# Side-Chain Replacements in a Minibinder for a PAS Domain-Containing Protein

The surface covered by the binder combined a helix bearing leucine and methionine side chains with neighbouring strands and loops that presented aromatic rings and prolines. It belonged to a PAS domain-containing protein from Actinomycetota, and the sequence used may represent a single domain. All structures and binding effects described here, however reasonable they appear, were computed and not measured.

Target sequence: MAQNGQQPLPLIMMRELADNVATPLFLVDREGVLVYYNEAAEVLLGLRFVDAGSLTADQWSERWAAEDVEGNPLPNDQRPIAVAMRERRPTHRPMNLLNGDGSKRTIEVTAFPLLARADEVVGAVAIFWEHAGAG

Starting binder sequence: EEDFEGLTIEELAELVKEAIDAAKDIDDEIKEEIKEFVENLGDWFEEIFEDLKGRGKPGKHEAPNVKPVFKEIFAIVYRRLRRFQ

The predicted pose of the binder on its target:
Amino acid sequence: MAQNGQQPLPLIMMRELADNVATPLFLVDREGVLVYYNEAAEVLLGLRFVDAGSLTADQWSERWAAEDVEGNPLPNDQRPIAVAMRERRPTHRPMNLLNGDGSKRTIEVTAFPLLARADEVVGAVAIFWEHAGAG
Amino acid sequence: EEDFEGLTIEELAELVKEAIDAAKDIDDEIKEEIKEFVENLGDWFEEIFEDLKGRGKPGKHEAPNVKPVFKEIFAIVYRRLRRFQ
């Protein structure tokens, strides 16, 4: 019995719909490995997904550093995706996103886990956007 | 076509579940998995929305973008499912 279980259905469905969502969307699997981010996210992240590819949580956290809004580094285990997966519930916070060129954007991030049967976490989603004043 | 603008997330989730039931070329087990996916998203929206209400001052910035995003997600799922009717 071979599963088509390289990815669970909630992860497959979110991946499929992400291209049609106008809001920046970032999707990881149960190990925090980057699965996809959509075109709207490419604008804020400054890198096309096709050029980034699959990145571990440590890799994408290093590529796009995060700070709280006061400028303090946000530890990887306090990033919204990590919190949502660990606590198995959604979380929302503002934070600063840093690109490799030193530019900084203040964004709002809402992250939530993707669940399969028996409340098994199979991945997580972050949706994010700049504050209204940034357009 | 229906205008989703006036629907609550709960109402839109019900429309999606009706579309799942009406789909013809989807296995029953897959239909149940899609329903569970939709229900979990609805539950997450409710939890996020309640959390943001508790934080924010009315009319500032905290809530405006979460509800439309979830409505967009449900609308996309609905439109995709209609292709199977």

The 85-residue minibinder met this surface with its second and third helices. In each round, a script made one or more replacements in the baseline, meaning the best design up to that point.

## 1. Binder position 41

Changing leucine 41 to phenylalanine was predicted to impair binding severely, and the baseline was kept. In the binder's second helix, Leu41 had rested against target Phe112. The larger ring also reached target Met14 and Leu114, but binder Arg80 lost its hydrogen bond to target Asn20. The extra bulk may have disturbed the seating of the helices.

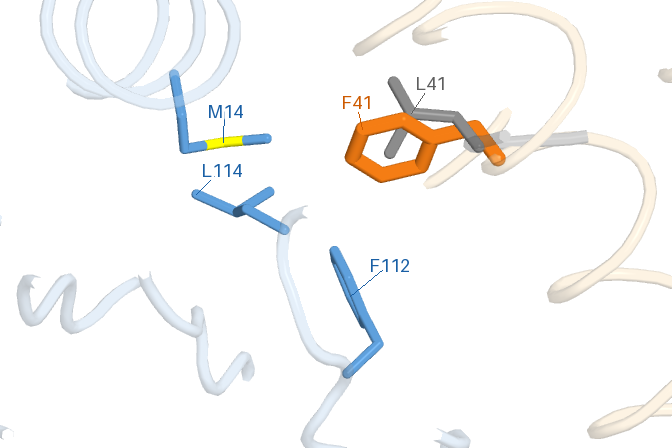
Leucine 41 to phenylalanine, with the old side chain gray, the new one orange, and target Met14, Phe112 and Leu114 blue. Each close-up shows one of several predicted models, with close polar atoms joined by dashes; the text follows the consensus of the predictions, so the two can differ.

## 2. Binder positions 33, 44 and 70

Glutamate 33 to glycine, tryptophan 44 to glutamate and phenylalanine 70 to glutamate together came out far behind in the prediction and were discarded. Glu33 had touched target Leu9, while both aromatic residues had met target Phe112. The variant could not be placed reliably. Putting carboxylates against a nonpolar patch was probably costly, although no replacement was tested alone.

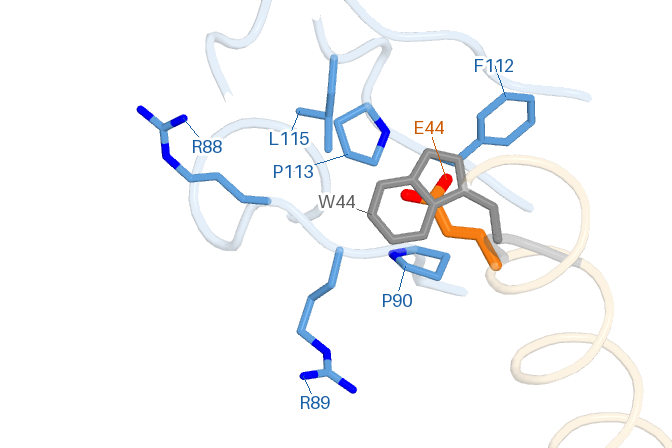
Tryptophan 44 to glutamate, with target Pro90, Phe112, Pro113 and Leu115.

## 3. Binder positions 33, 47 and 48

A variant combining glutamate 33 to asparagine, glutamate 47 to serine and isoleucine 48 to lysine was expected to be a much weaker binder and was dropped. Glu47 had formed a salt bridge with target Arg89, and Ile48 had lain against target Pro90 and Thr110. No dependable binding geometry emerged, so a penalty for burying lysine remained only a possibility.

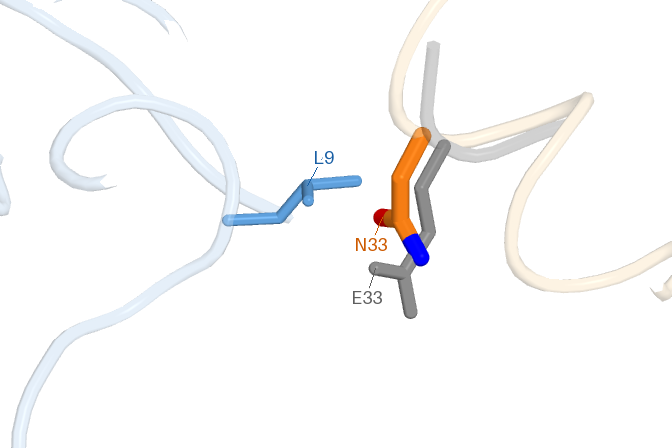
Glutamate 33 to asparagine near target Leu9, with the variant superimposed on the earlier design's pose.

## 4. Binder positions 33 and 47

Glutamate 33 to arginine and glutamate 47 to isoleucine were jointly predicted to improve binding, and both entered the baseline. Arg33 still touched target Leu9. Ile47 gave up the salt bridge to target Arg89 but stayed against target Pro90, whose nonpolar ring plausibly suited it. Binder Glu29 also gained a salt bridge with target Arg117. The benefit could not be assigned to either replacement.

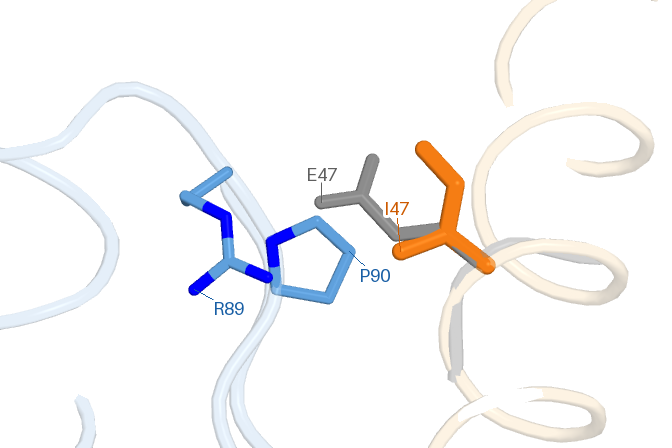
Glutamate 47 to isoleucine beside target Arg89 and Pro90.

## 5. Binder positions 44, 52 and 65

Tryptophan 44 to asparagine, leucine 52 to phenylalanine and asparagine 65 to arginine left predicted binding about level and were not adopted. Asn44 preserved the hydrogen bond to the backbone of target Pro113 but no longer reached target Arg89 or Leu115. Positions 52 and 65 kept their respective target partners, His92 and Trp129. Elsewhere, binder Asp51 gained a salt bridge with target Arg89, while binder Glu29 lost its own. Opposing effects may have cancelled.

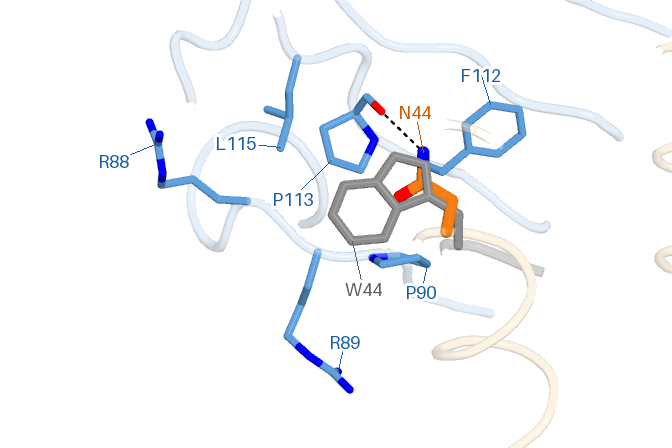
Tryptophan 44 to asparagine, with target Arg89, Pro90, Phe112 and Leu115.

## 6. Binder position 44

Made alone, the replacement of tryptophan 44 to asparagine came out behind in the prediction, so tryptophan stayed. The hydrogen bond to target Pro113 again survived, while contact with target Arg89 and Leu115 disappeared. This suggested that the broad indole surface supplied packing that a small amide could not, even with the hydrogen bond intact.

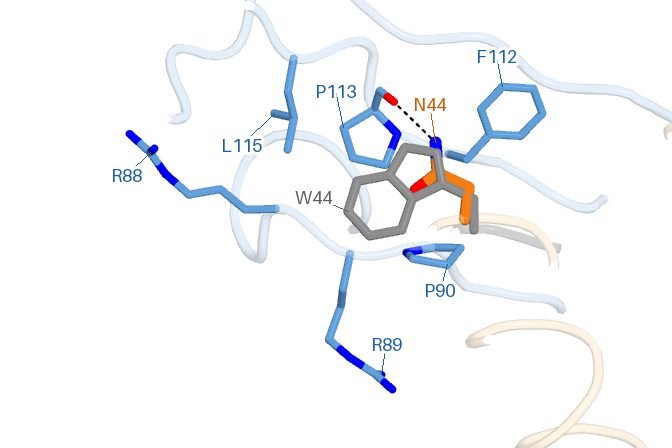
Tryptophan 44 to asparagine, with target Arg89, Pro113 and Leu115.

## 7. Binder position 65

Asparagine 65 to arginine, on its own, was expected to give a stronger binder and was carried forward. Both side chains lay against target Trp129 from the third helix, so the contacts alone did not explain the gain. Arginine may have offered a cation–π interaction with the indole ring. The result supported the idea of opposing effects in round 5.

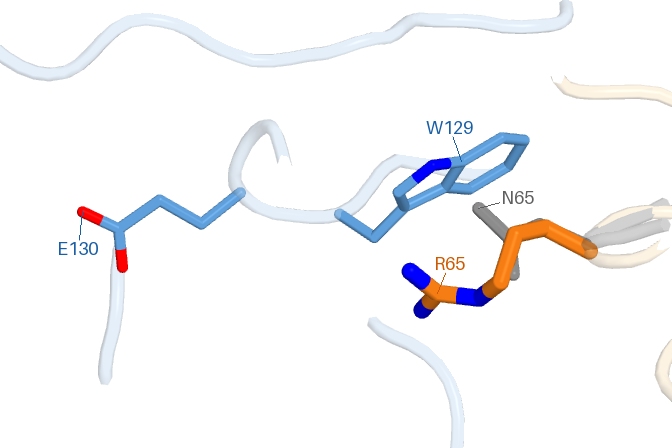
Asparagine 65 to arginine near target Trp129 and Glu130.

## 8. Binder positions 44 and 73

Pairing tryptophan 44 to asparagine with isoleucine 73 to leucine was predicted to impair binding, and neither was retained. Ile73 had only grazed target Leu17 and Val21, whereas leucine settled against both and against target Met14. However, Asn44 again lost target Arg89 and Leu115, and binder Glu62 lost a hydrogen bond to target Trp129. The added packing apparently did not compensate.

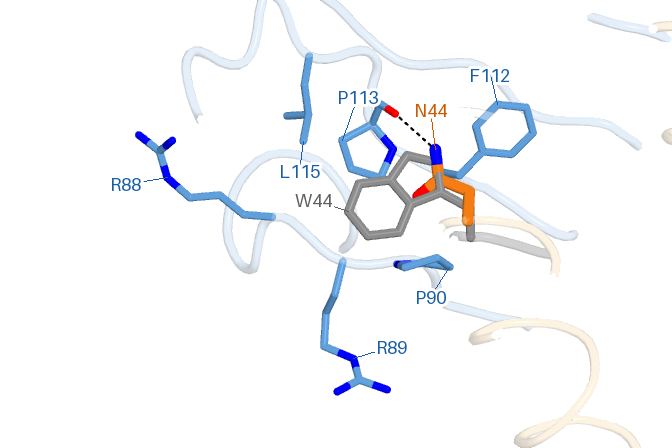
Tryptophan 44 to asparagine, with target Pro90, Phe112 and Leu115.

## 9. Binder positions 30, 48 and 76

Isoleucine 30 to leucine, isoleucine 48 to leucine and isoleucine 76 to valine fell behind in the prediction and were set aside. Leu30 engaged target Leu9 more fully, Leu48 kept target Pro90, Thr91 and Thr110, and Val76 added target Val21. Meanwhile, binder Arg55 lost its packing against target His92, and binder Glu62 its hydrogen bond to target Trp129. Even conservative changes in shape seemed able to unsettle contacts elsewhere.

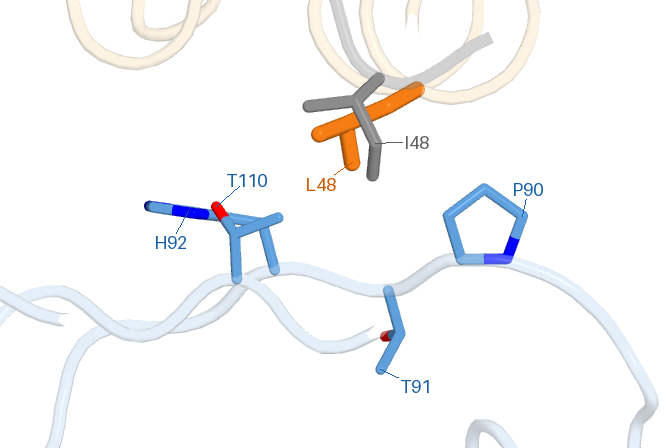
Isoleucine 48 to leucine, with target Pro90, Thr91, His92 and Thr110.

## 10. Binder positions 62 and 76

Glutamate 62 to proline with isoleucine 76 to valine made little difference to predicted binding, and the baseline stood. Glu62 had been hydrogen-bonded to target Trp129 while lying near the like charge of target Glu108; proline touched target His92 instead. Relief of repulsion may have balanced the lost bond. Val76 retained target Leu17 and Asn20.

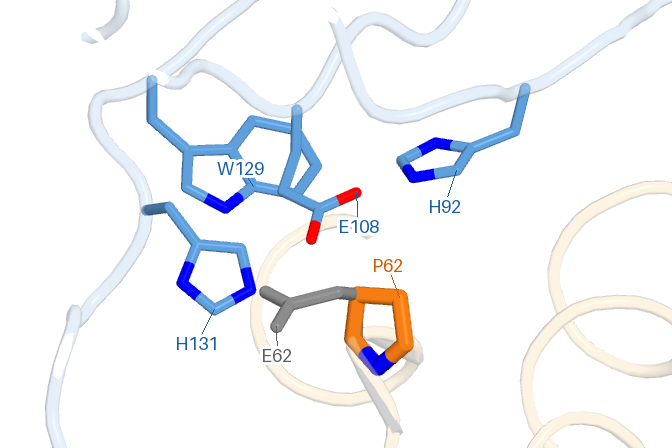
Glutamate 62 to proline, with target His92, Glu108 and Trp129.

## 11. Binder positions 36, 58 and 72

Glutamate 36 to aspartate, proline 58 to glutamate and glutamate 72 to glutamine came out ahead in the prediction, and all three joined the baseline. Position 36 lost a marginal contact with target Arg117, and position 58 gained one with target His131. Gln72 kept the hydrogen bond to the backbone of target Ala22, which required no charge, but ceased to lean on target Val21. These small shifts did not account for the gain.

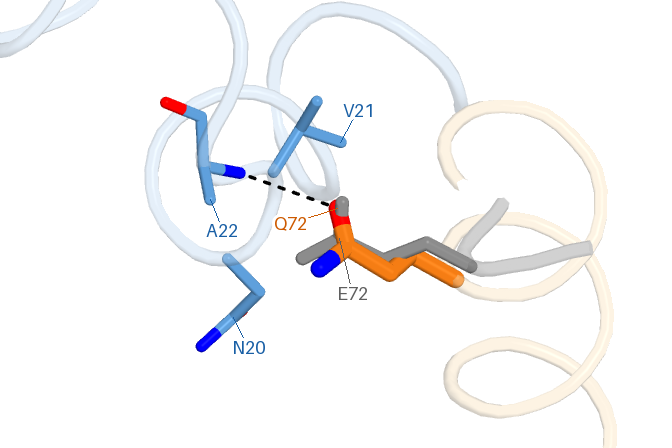
Glutamate 72 to glutamine beside target Asn20, Val21 and Ala22.

## 12. Binder positions 66, 72 and 73

A weaker binder was expected from valine 66 to threonine, glutamine 72 to glutamate and isoleucine 73 to leucine, so none was kept. Thr66 still met target Trp129, Glu72 regained target Val21, and Leu73 stayed against target Met14 and Leu17. Binder Leu41 lost contact with target Met14. That loss, the restored charge or the new hydroxyl beside an aromatic ring could each have contributed.

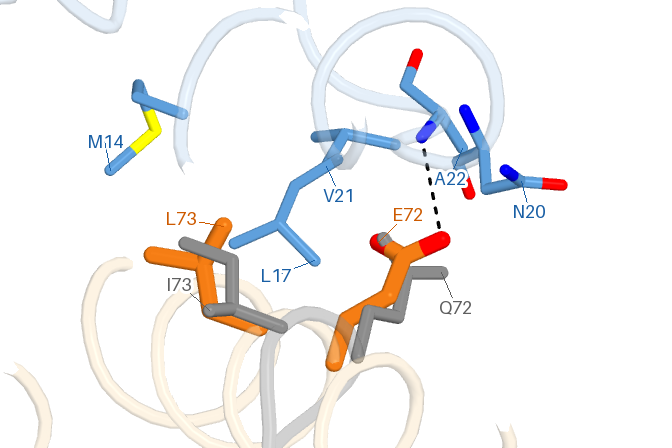
Glutamine 72 to glutamate and isoleucine 73 to leucine, with target Met14, Leu17, Val21 and Ala22.

## 13. Binder positions 33, 34 and 62

Arginine 33 to lysine, isoleucine 34 to leucine and glutamate 62 to lysine finished roughly even with the baseline in the prediction and were not taken up. Lys33 kept target Leu9, which Leu34 now touched alongside target Met13. Lys62 turned the like-charge pairing with target Glu108 into a salt bridge but gave up the hydrogen bond to target Trp129, possibly an even exchange.

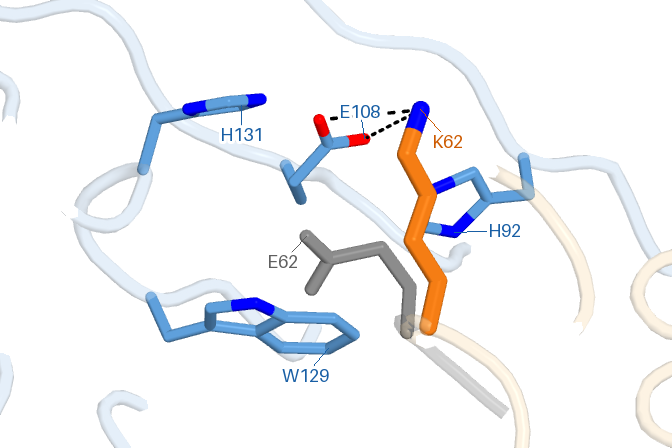
Glutamate 62 to lysine near target Glu108 and Trp129.

## 14. Binder positions 34, 44 and 47

Isoleucine 34 to valine, tryptophan 44 to isoleucine and isoleucine 47 to valine were predicted to impair binding greatly and were rejected. Val34 and Val47 retained target Met13 and Pro90, respectively. Ile44 met only target Phe112, losing target Pro90, Pro113 and Leu115 along with the backbone hydrogen bond. Hydrophobic character alone therefore seemed insufficient at position 44.

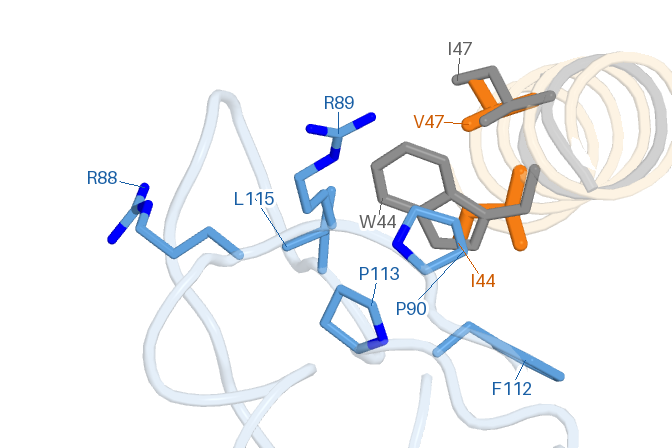
Tryptophan 44 to isoleucine and isoleucine 47 to valine, with target Pro90, Phe112, Pro113 and Leu115.

## 15. Binder positions 44, 52 and 69

With tryptophan 44 to serine, leucine 52 to phenylalanine and valine 69 to alanine, the design trailed far behind in the prediction and was abandoned. Ser44 kept only target Phe112, and Ala69 scarcely reached target Thr23 and Ile127, which valine had covered. Phe52 remained on target His92. Shortening side chains on both helices probably left the interface underfilled.

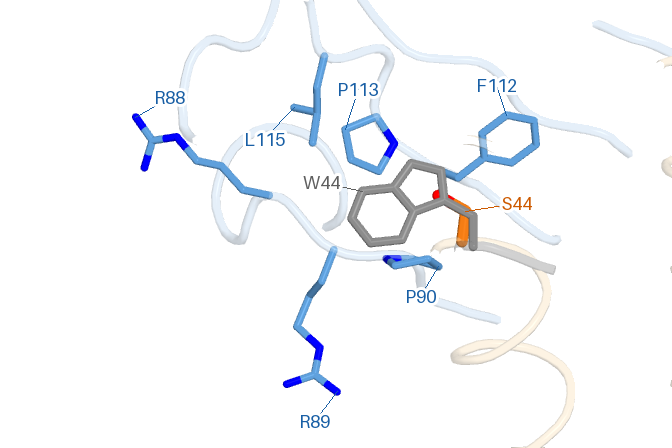
Tryptophan 44 to serine, with target Pro90, Phe112, Pro113 and Leu115.

## 16. Binder positions 33 and 52

Arginine 33 to tyrosine and leucine 52 to methionine were expected to weaken binding, leaving the baseline unchanged. Tyr33 extended from target Leu9 to Pro10 and Arg117, and Met52 from target His92 to Trp129. However, binder Arg55 lost its hydrogen bond to the backbone of target His92, and binder Val77 parted from target Met13. The new contacts may have displaced more useful ones.

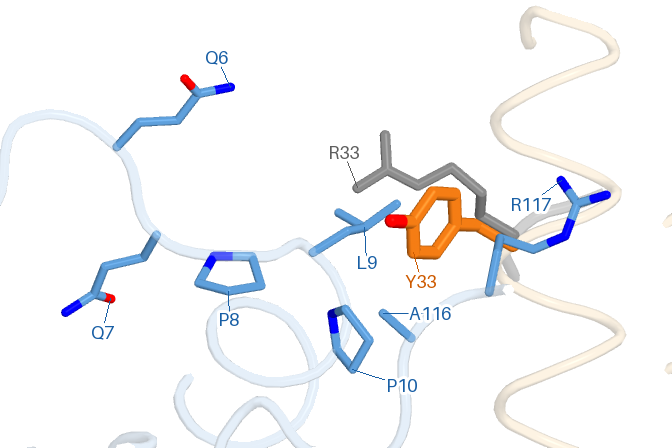
Arginine 33 to tyrosine, with target Leu9, Pro10 and Arg117.

## 17. Binder position 34

Isoleucine 34 to valine alone left predicted binding essentially unchanged, and isoleucine was retained. Valine still rested on target Met13, although binder Val77 lost contact with that residue. This tolerance suggested that the large loss in round 14 arose mainly from the other replacements.

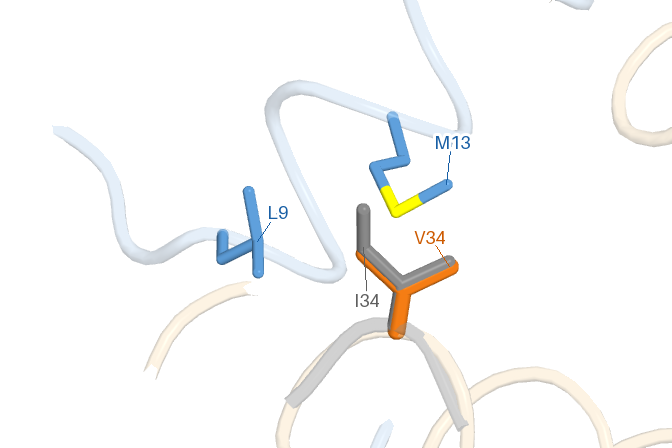
Isoleucine 34 to valine beside target Leu9 and Met13.

## The final design and the target's preferences

The best design was the baseline established in round 11, which came out far ahead of the start in the prediction and had a confidently modelled interface. It carried Arg33, Asp36, Ile47, Glu58, Arg65 and Gln72.

Final binder sequence: EEDFEGLTIEELAELVKEAIDAAKDIDDEIKERIKDFVENLGDWFEIIFEDLKGRGKEGKHEAPRVKPVFKQIFAIVYRRLRRFQ

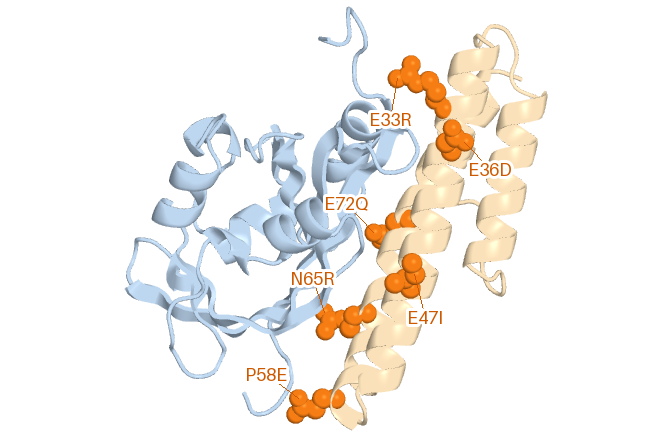
The final complex, with the target pale blue, the binder pale orange and side chains that differ from the start as orange spheres.

On the binder's second helix, the predictions favored tryptophan at position 44, where it spanned target Pro90, Phe112, Pro113 and Leu115 and donated a hydrogen bond to the target backbone. They preferred leucine to phenylalanine at position 41 and accepted isoleucine or valine at 34. Binder Phe37, Ile73, Ile76 and Val77 covered the target helix, while binder Ile48, Leu52, Val66, Val69 and Phe70 lined the strands, although none of these was varied alone.

Arginine at binder position 65, against target Trp129, was the only gain isolated to a single replacement. Arginine at 33, a nonpolar residue at 47 and a neutral amide at 72 were favored within combinations. The predictions argued against smaller residues at 44 and extra bulk at 41, and, less directly, against charge at 48 or 70 and truncation at 69. Overall, they favored a closely fitted nonpolar core with its surrounding hydrogen bonds intact over the mere addition of contacts.